# Reading an antibody interface with a DUF6794 protein

The starting design is an antibody Fv, made of VH and VL chains, modelled on a mostly helical surface of a DUF6794 domain-containing protein from Methylococcus.

Target: MNMAKTPLTPCPRTVAEAVEMLVEEFDDRQKAEVALTFKTALYLLHFSLGSHIRKTCGLWAPDSPLRRDCSRALGRDDLPPDEASDVIVEALWERLQPYRDFNTRR

Starting design: VH: QVQLVQSGAEVKKPGASVKVSCKASGYTSTKVLVHWVRQAPGQGLEWMGWIAPNLGTTNYAQKVQGRVTMTADTSTSTAYMDLRSLRSDDTAVYYCARDDVETGEYVWGQGTTVTVSS VL: DIVMTQTPLSLSVTPGQPASISCKSSQSSDDEKVFSSIYWYLQKPGQPPQLLIYENSYRYSGVPDRFSGSGSGTDFTLKISRVEAEDVGIYYCMQSVNGLNTFGQGTKVEIK

Modelled complex:
Amino acid sequence: MNMAKTPLTPCPRTVAEAVEMLVEEFDDRQKAEVALTFKTALYLLHFSLGSHIRKTCGLWAPDSPLRRDCSRALGRDDLPPDEASDVIVEALWERLQPYRDFNTRR
Amino acid sequence: QVQLVQSGAEVKKPGASVKVSCKASGYTSTKVLVHWVRQAPGQGLEWMGWIAPNLGTTNYAQKVQGRVTMTADTSTSTAYMDLRSLRSDDTAVYYCARDDVETGEYVWGQGTTVTVSS
Amino acid sequence: DIVMTQTPLSLSVTPGQPASISCKSSQSSDDEKVFSSIYWYLQKPGQPPQLLIYENSYRYSGVPDRFSGSGSGTDFTLKISRVEAEDVGIYYCMQSVNGLNTFGQGTKVEIK
């Protein structure tokens, strides 16, 4: 199996790790697009960014440490991958709030 | 349990427009997408687009971009698909499908037959 | 534009035997930032479609466990471990890419 065709970093184990991995992955336009999404519209990202997170952050794994961390963050039992990715989308959105004014410099 | 009831069959001439409705009954949440999918006689499914009713946000398939408008009236829990400049190859059954992110429920309407002929 | 190719287009199965349907995406250049997932639908005769599998491999509520989805990259498979009479109909895969959806052509499943 050629390792160069897959992410070289291990799957993140916590919500915070997943968020920082996504921040490193995204260019400035992608970050701004997330940051400029209204909070009430975040659920639309479930069908695009959420799918990406579910695939790349190991949320499909039967014993995903990240899914357990998402569940703990909500005070819940083991969440399905689709609900766990929503936790990460919201956390990423919060992390990226400084990028809301990206075009407004100094 | 949500059910989707669509408007009745339509017969149109080329060049006309058609507006199909899709009414959700039962409990309705706000975090939903309503998809429109059509199926020409004897053919497969073709995705036309979606609307997020509470936001008004839409996304259309390239093939129908410019001829379709999807709208919603949240006070009546009804989504609409308006297809303009009809051609004979728009003859199809038009389905709505509702994807509820909050409940995980995914339901289809019964379909609306639209026939475009001279 | 993405094309989803299903094979076979038609399948005749003896009751109780397995069936397998393949779905291949034309997305060959592999953009690492393409957000996509695969869904499977069944349209029984005279009925609207119904969701079977979402997000590549998860069964929708109420779908029997004889249905399973798998695959990654460009190649995806729906398997029915034991075909029953109620499974007759046309099966469609659908790829969702950043909120834009594309159906395969469909696979008709019949009982011999």

All structures here, and all verdicts on whether an edit strengthens, weakens or maintains binding, are computed rather than measured. Residues are numbered sequentially along each chain, not by an antibody scheme.

VH covers a largely hydrophobic patch. VH Lys31 lies against target Tyr43, while VH Trp50, Leu55 and Thr57 gather around target Leu44, and VH Leu33, Asp99 and Val101 around target Phe47. VL meets a more polar stretch that includes target His52, Arg54 and Lys55, with target Trp60 nearby. Each mutant is made from the running best, which is initially the starting design.

## The CDR2 loops and CDR-H1

VL Glu55, in CDR-L2, forms a salt bridge with target Arg54. What happens when VL p.Glu55Ile puts a branched hydrocarbon there?

Prediction: Computed affinity decreases, and the mutant cannot be placed reliably on the target. Isoleucine has no charge to pair with arginine, so loss of the salt bridge is the likely cause.

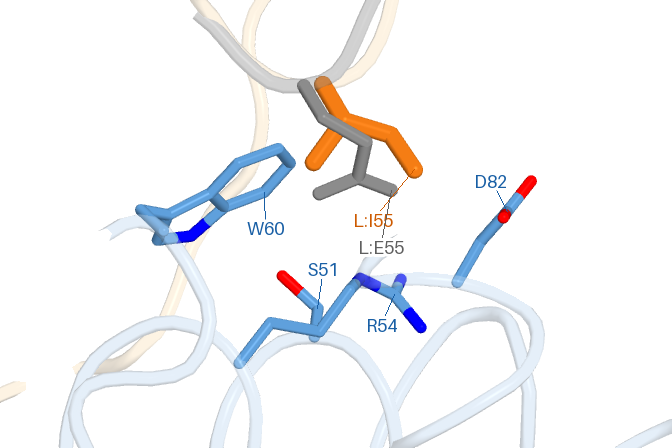
VL p.Glu55Ile is overlaid on the earlier pose near target Ser51, Arg54, Trp60 and Asp82, with the old side chain gray, the new one orange and target residues blue. Each close-up shows one of several predicted models, with close polar atoms joined by dashes; some don't hold up in repeat predictions, and the text doesn't count them.

VH Leu55, in CDR-H2, nestles against target Ala41, Tyr43 and Leu44. How does the ring introduced by VH p.Leu55His fare?

Prediction: The edit is computed to be unfavorable, with no dependable binding geometry. Histidine is flat and polar, which probably suits this greasy patch less well than leucine does.

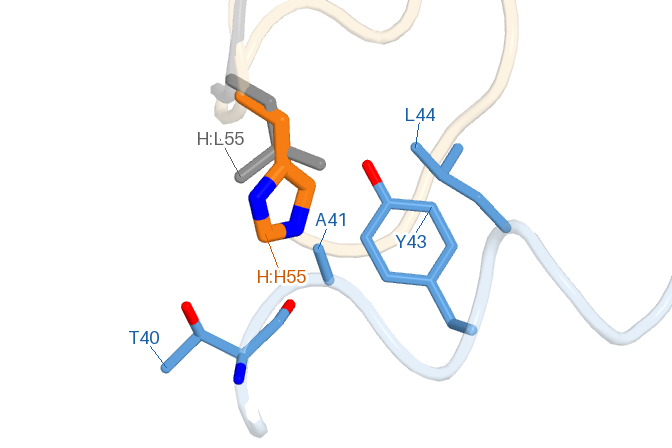
VH p.Leu55His is overlaid on the earlier pose beside target Ala41, Tyr43 and Leu44.

What if VH p.Leu55Met offers the same three target residues a flexible, nonpolar chain?

Prediction: Modelled affinity is lower, and the new contacts are uncertain. Hydrophobicity alone seems insufficient, suggesting that leucine's branched shape matters too.

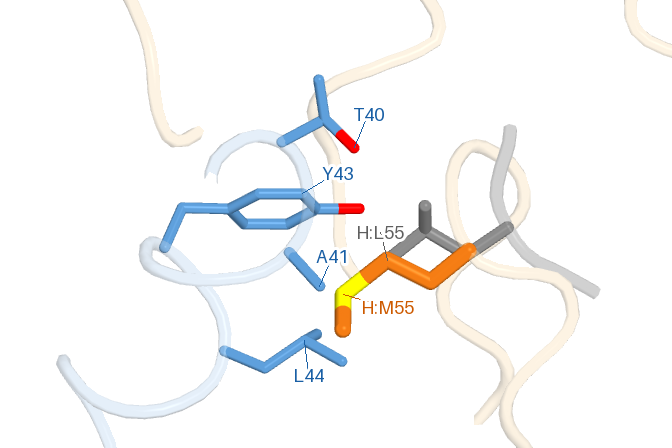
VH p.Leu55Met is superimposed on the earlier pose beside target Ala41, Tyr43 and Leu44.

VH Lys31, in CDR-H1, rests on target Tyr43. What comes of giving that tyrosine an aromatic neighbor through VH p.Lys31Phe?

Prediction: The edit is predicted to be harmful, and no trustworthy pose emerges. Aromatic rings can stack, but this site may need lysine's flexibility or charge.

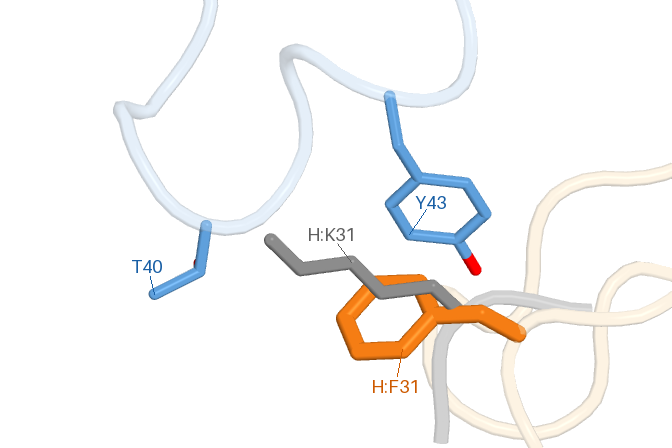
VH p.Lys31Phe is overlaid on the earlier pose near target Thr40 and Tyr43.

VL p.Glu55Thr replaces the glutamate paired with target Arg54 by a small polar residue. How does the interface respond?

Prediction: Expected affinity decreases, and the mutant's placement is unclear. Threonine can form hydrogen bonds, but like isoleucine it is neutral and shorter than glutamate. Both results point to a need for charge, reach or both.

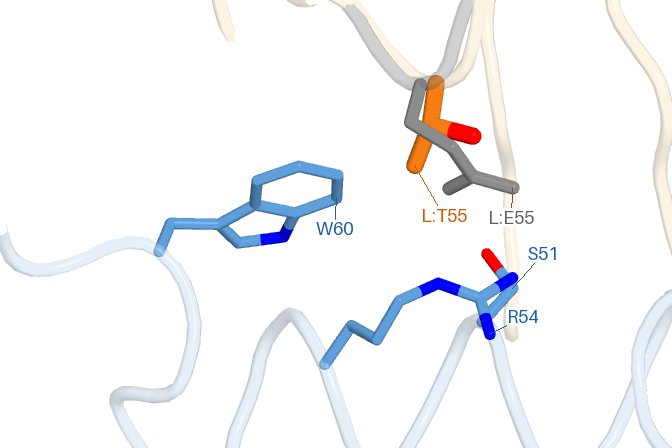
VL p.Glu55Thr is laid onto the earlier pose near target Ser51, Arg54 and Trp60.

Back at the leucine touching target Ala41, Tyr43 and Leu44, what does the larger side chain of VH p.Leu55Tyr do?

Prediction: This edit is computed to be unfavorable and yields no reliable pose. With histidine, methionine and tyrosine all behind leucine, the patch appears selective for shape.

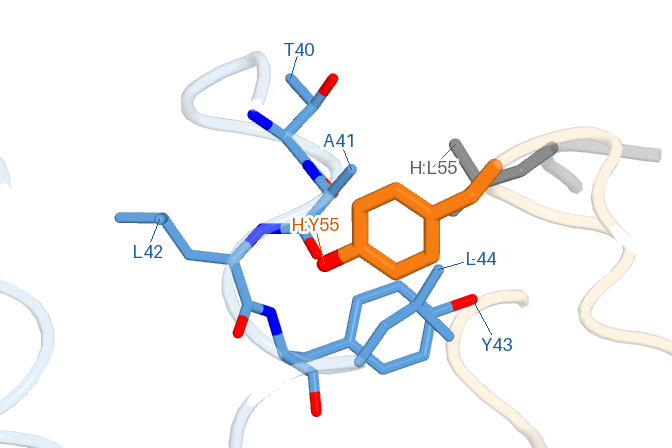
VH p.Leu55Tyr is overlaid on the earlier pose along target Thr40 through Leu44.

## Around target Lys55 and the CDR1 loops

VL Asn56, in CDR-L2, only grazes target Lys55. What follows when VL p.Asn56Asp turns its amide into a carboxylate?

Prediction: Computed affinity increases, and this mutant becomes the running best. VL Asp56 forms a salt bridge with target Lys55. Since the side chain hardly changes size, the added negative charge is the likely source of the gain.

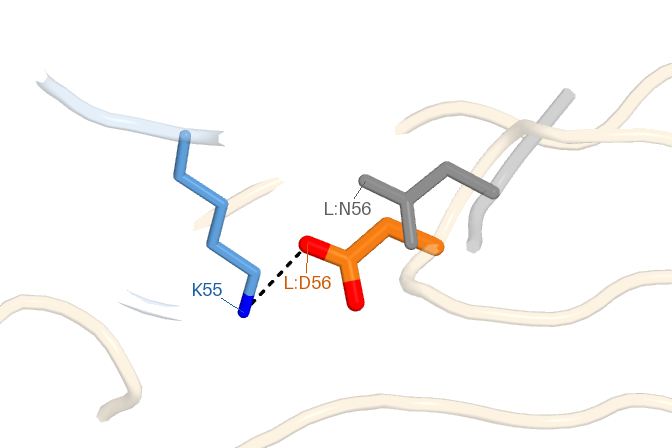
VL p.Asn56Asp is shown with target Lys55.

VH Lys31 still leans on target Tyr43. How does the broad indole ring of VH p.Lys31Trp compare?

Prediction: Modelled affinity is far lower, with no convincing bound arrangement. As with phenylalanine, a rigid ring may fit poorly where a slender, charged chain lies.

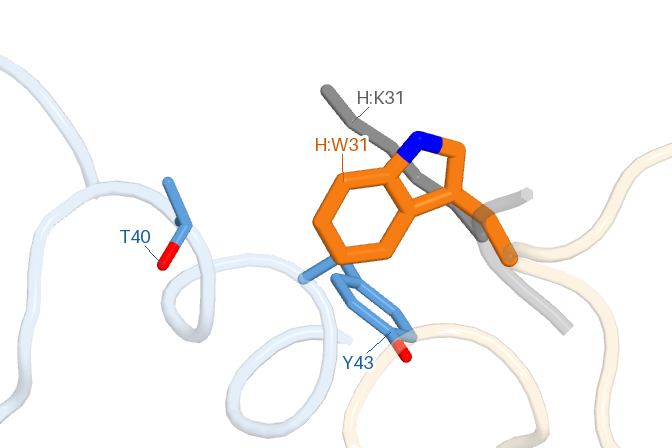
VH p.Lys31Trp is superimposed on the earlier pose near target Thr40 and Tyr43.

VL Phe35, in CDR-L1, contacts target Phe26, Ser48, Leu49 and His52. What is the effect of adding a hydroxyl with VL p.Phe35Tyr?

Prediction: The edit is predicted to be harmless but brings no clear gain, so phenylalanine stays. Tyrosine keeps the contacts with target Ser48, Leu49 and His52, though not Phe26. The shared ring presumably does most of the work.

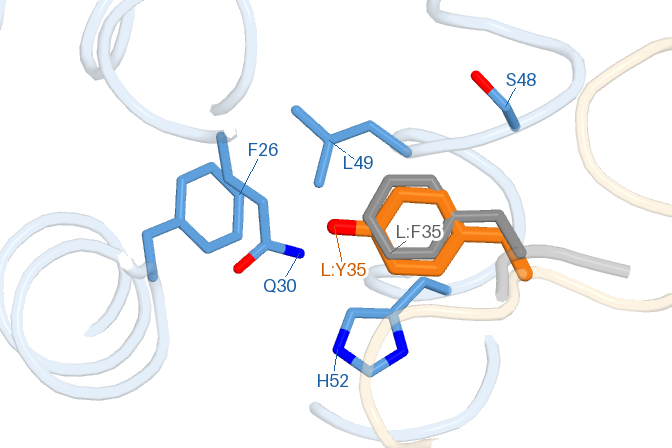
VL p.Phe35Tyr is shown among target Phe26, Gln30, Ser48, Leu49 and His52.

Now that the running best carries VL Asp56, what does VH p.Lys31Phe do at the contact with target Tyr43?

Prediction: Expected affinity decreases sharply, and the pose is again uncertain. Phenylalanine loses in both backgrounds, which suggests a problem local to this position.

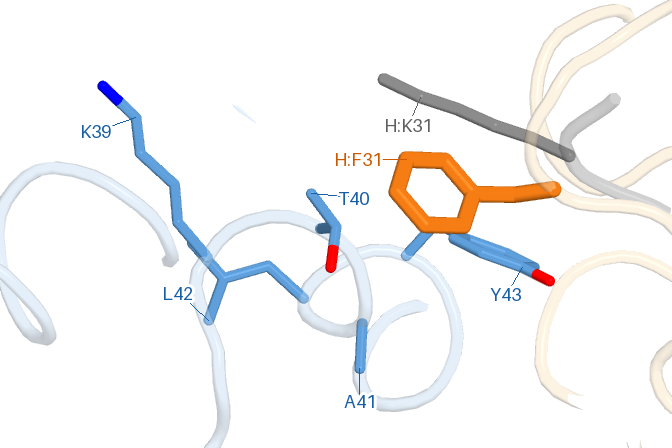
VH p.Lys31Phe is laid onto the earlier pose along target Lys39 through Tyr43.

## CDR-H3 and the CDR2 loops

VH Val101, in CDR-H3, sits against target His46 and Phe47. What happens when VH p.Val101Ala trims it to a methyl group?

Prediction: Computed affinity is higher, and the edit joins VL Asp56 in the running best. Alanine touches the same target residues. Elsewhere, VL Glu55 gains contact with target Lys55 and a hydrogen bond to target Trp60, so the smaller side chain may let the whole Fv settle more snugly.

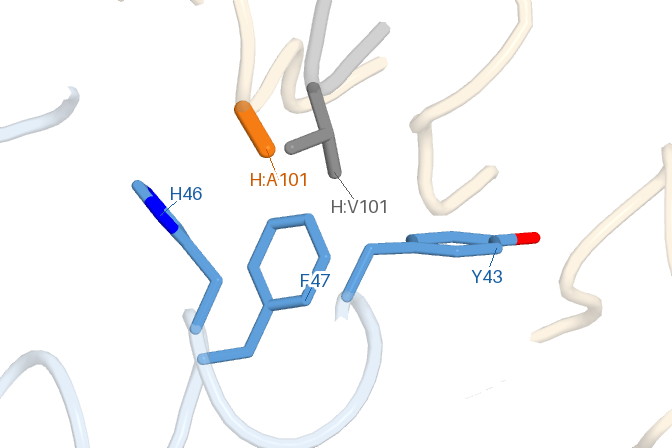
VH p.Val101Ala is shown with target Tyr43, His46 and Phe47.

VL Tyr58, in CDR-L2, lies against target Trp60. How does trading its ring for a positive charge, with VL p.Tyr58Arg, turn out?

Prediction: The edit is computed to be favorable and is carried forward. Arginine also rests on target Trp60, while a hydrogen bond from VL Ser37 to target Lys55 disappears. A cation–π attraction to the indole is plausible, but the contacts alone do not explain the gain.

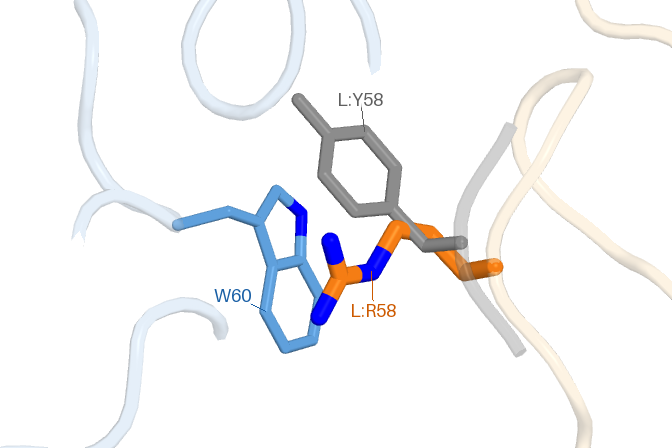
VL p.Tyr58Arg is shown beside target Trp60.

VH Gly104, in CDR-H3, scarcely reaches target Asp82. What does giving it a side chain through VH p.Gly104Asn change?

Prediction: Modelled affinity is about the same, and the running best keeps glycine. Asparagine touches target Asp82 and hydrogen-bonds to it, but the cost of shedding water from these polar groups may cancel the benefit.

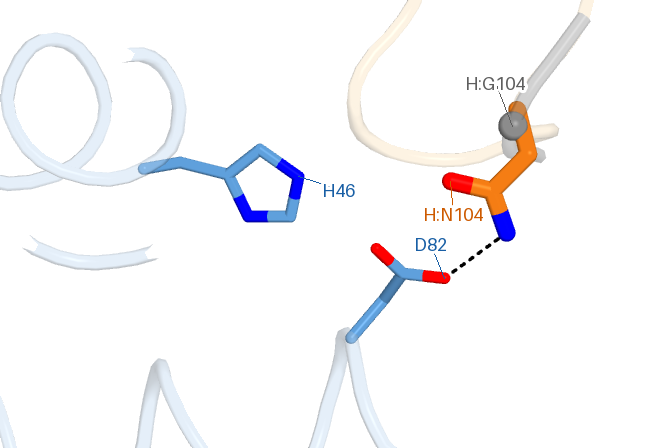
VH p.Gly104Asn is shown with target His46 and Asp82.

VL Asp56 lies against target Lys55 and forms a salt bridge with it. What if VL p.Asp56Glu lengthens the acid by one carbon?

Prediction: The edit is computed to be roughly neutral, so aspartate remains. Glutamate preserves both interactions, suggesting that charge matters more here than exact length.

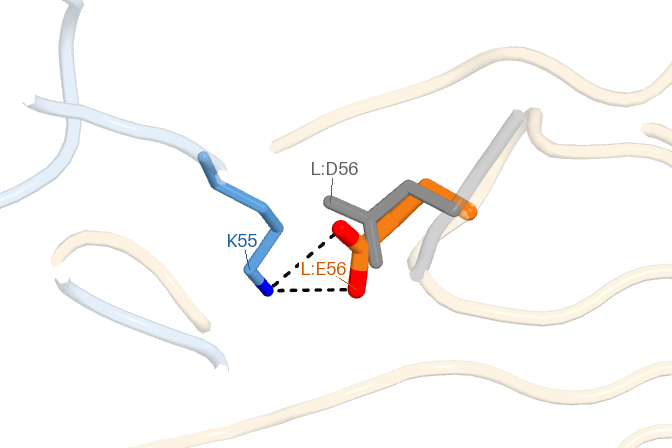
VL p.Asp56Glu is shown beside target Lys55.

VH Thr57, in CDR-H2, touches target Leu44. How does a longer, charged residue fare there in VH p.Thr57Glu?

Prediction: Expected affinity is essentially unchanged, and the edit is not kept. Glutamate still contacts target Leu44, perhaps through its methylene groups while its charge stays in water.

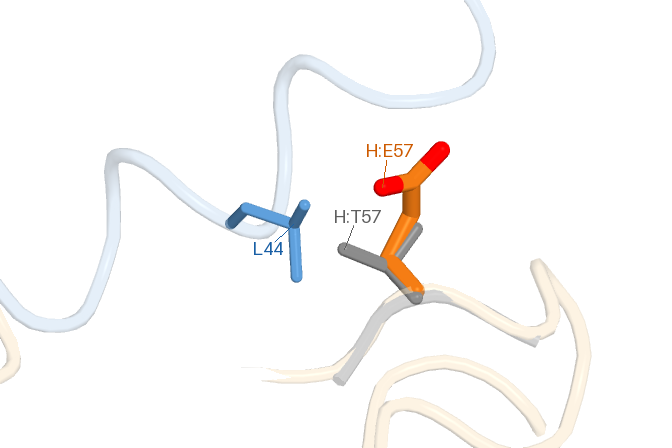
VH p.Thr57Glu is shown with target Leu44.

## The whole interface

The overall best design carries VH p.Val101Ala + VL p.Asn56Asp + VL p.Tyr58Arg. Its predicted affinity is far higher than the starting design's, and its interface is modelled with confidence.

Final design: VH: QVQLVQSGAEVKKPGASVKVSCKASGYTSTKVLVHWVRQAPGQGLEWMGWIAPNLGTTNYAQKVQGRVTMTADTSTSTAYMDLRSLRSDDTAVYYCARDDAETGEYVWGQGTTVTVSS VL: DIVMTQTPLSLSVTPGQPASISCKSSQSSDDEKVFSSIYWYLQKPGQPPQLLIYEDSRRYSGVPDRFSGSGSGTDFTLKISRVEAEDVGIYYCMQSVNGLNTFGQGTKVEIK

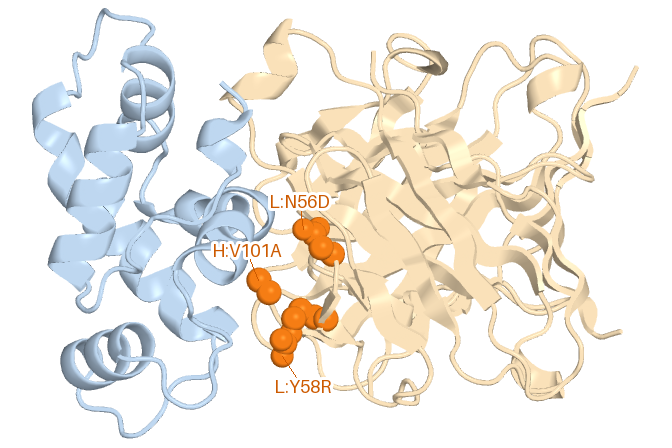
The final complex is shown with the target pale blue, the binder pale orange and the side chains that differ from the start as orange spheres.

On the target's hydrophobic patch, the predictions favor fit over bulk. They prefer leucine at VH 55 against target Ala41, Tyr43 and Leu44, lysine at VH 31 along target Tyr43, and a small alanine at VH 101 against target His46 and Phe47. VH Leu33 and Asp99 also contact target Phe47, though no mutant tests them.

On the basic stretch, they favor acids: glutamate at VL 55 for target Arg54, and aspartate or glutamate at VL 56 for target Lys55. Arginine is preferred to tyrosine at VL 58 against target Trp60. There is latitude for phenylalanine or tyrosine at VL 35, threonine or glutamate at VH 57, and glycine or asparagine at VH 104.

The changes the predictions argue against are large aromatic rings at VH 31, rings or methionine in place of VH Leu55, and short, uncharged replacements for VL Glu55.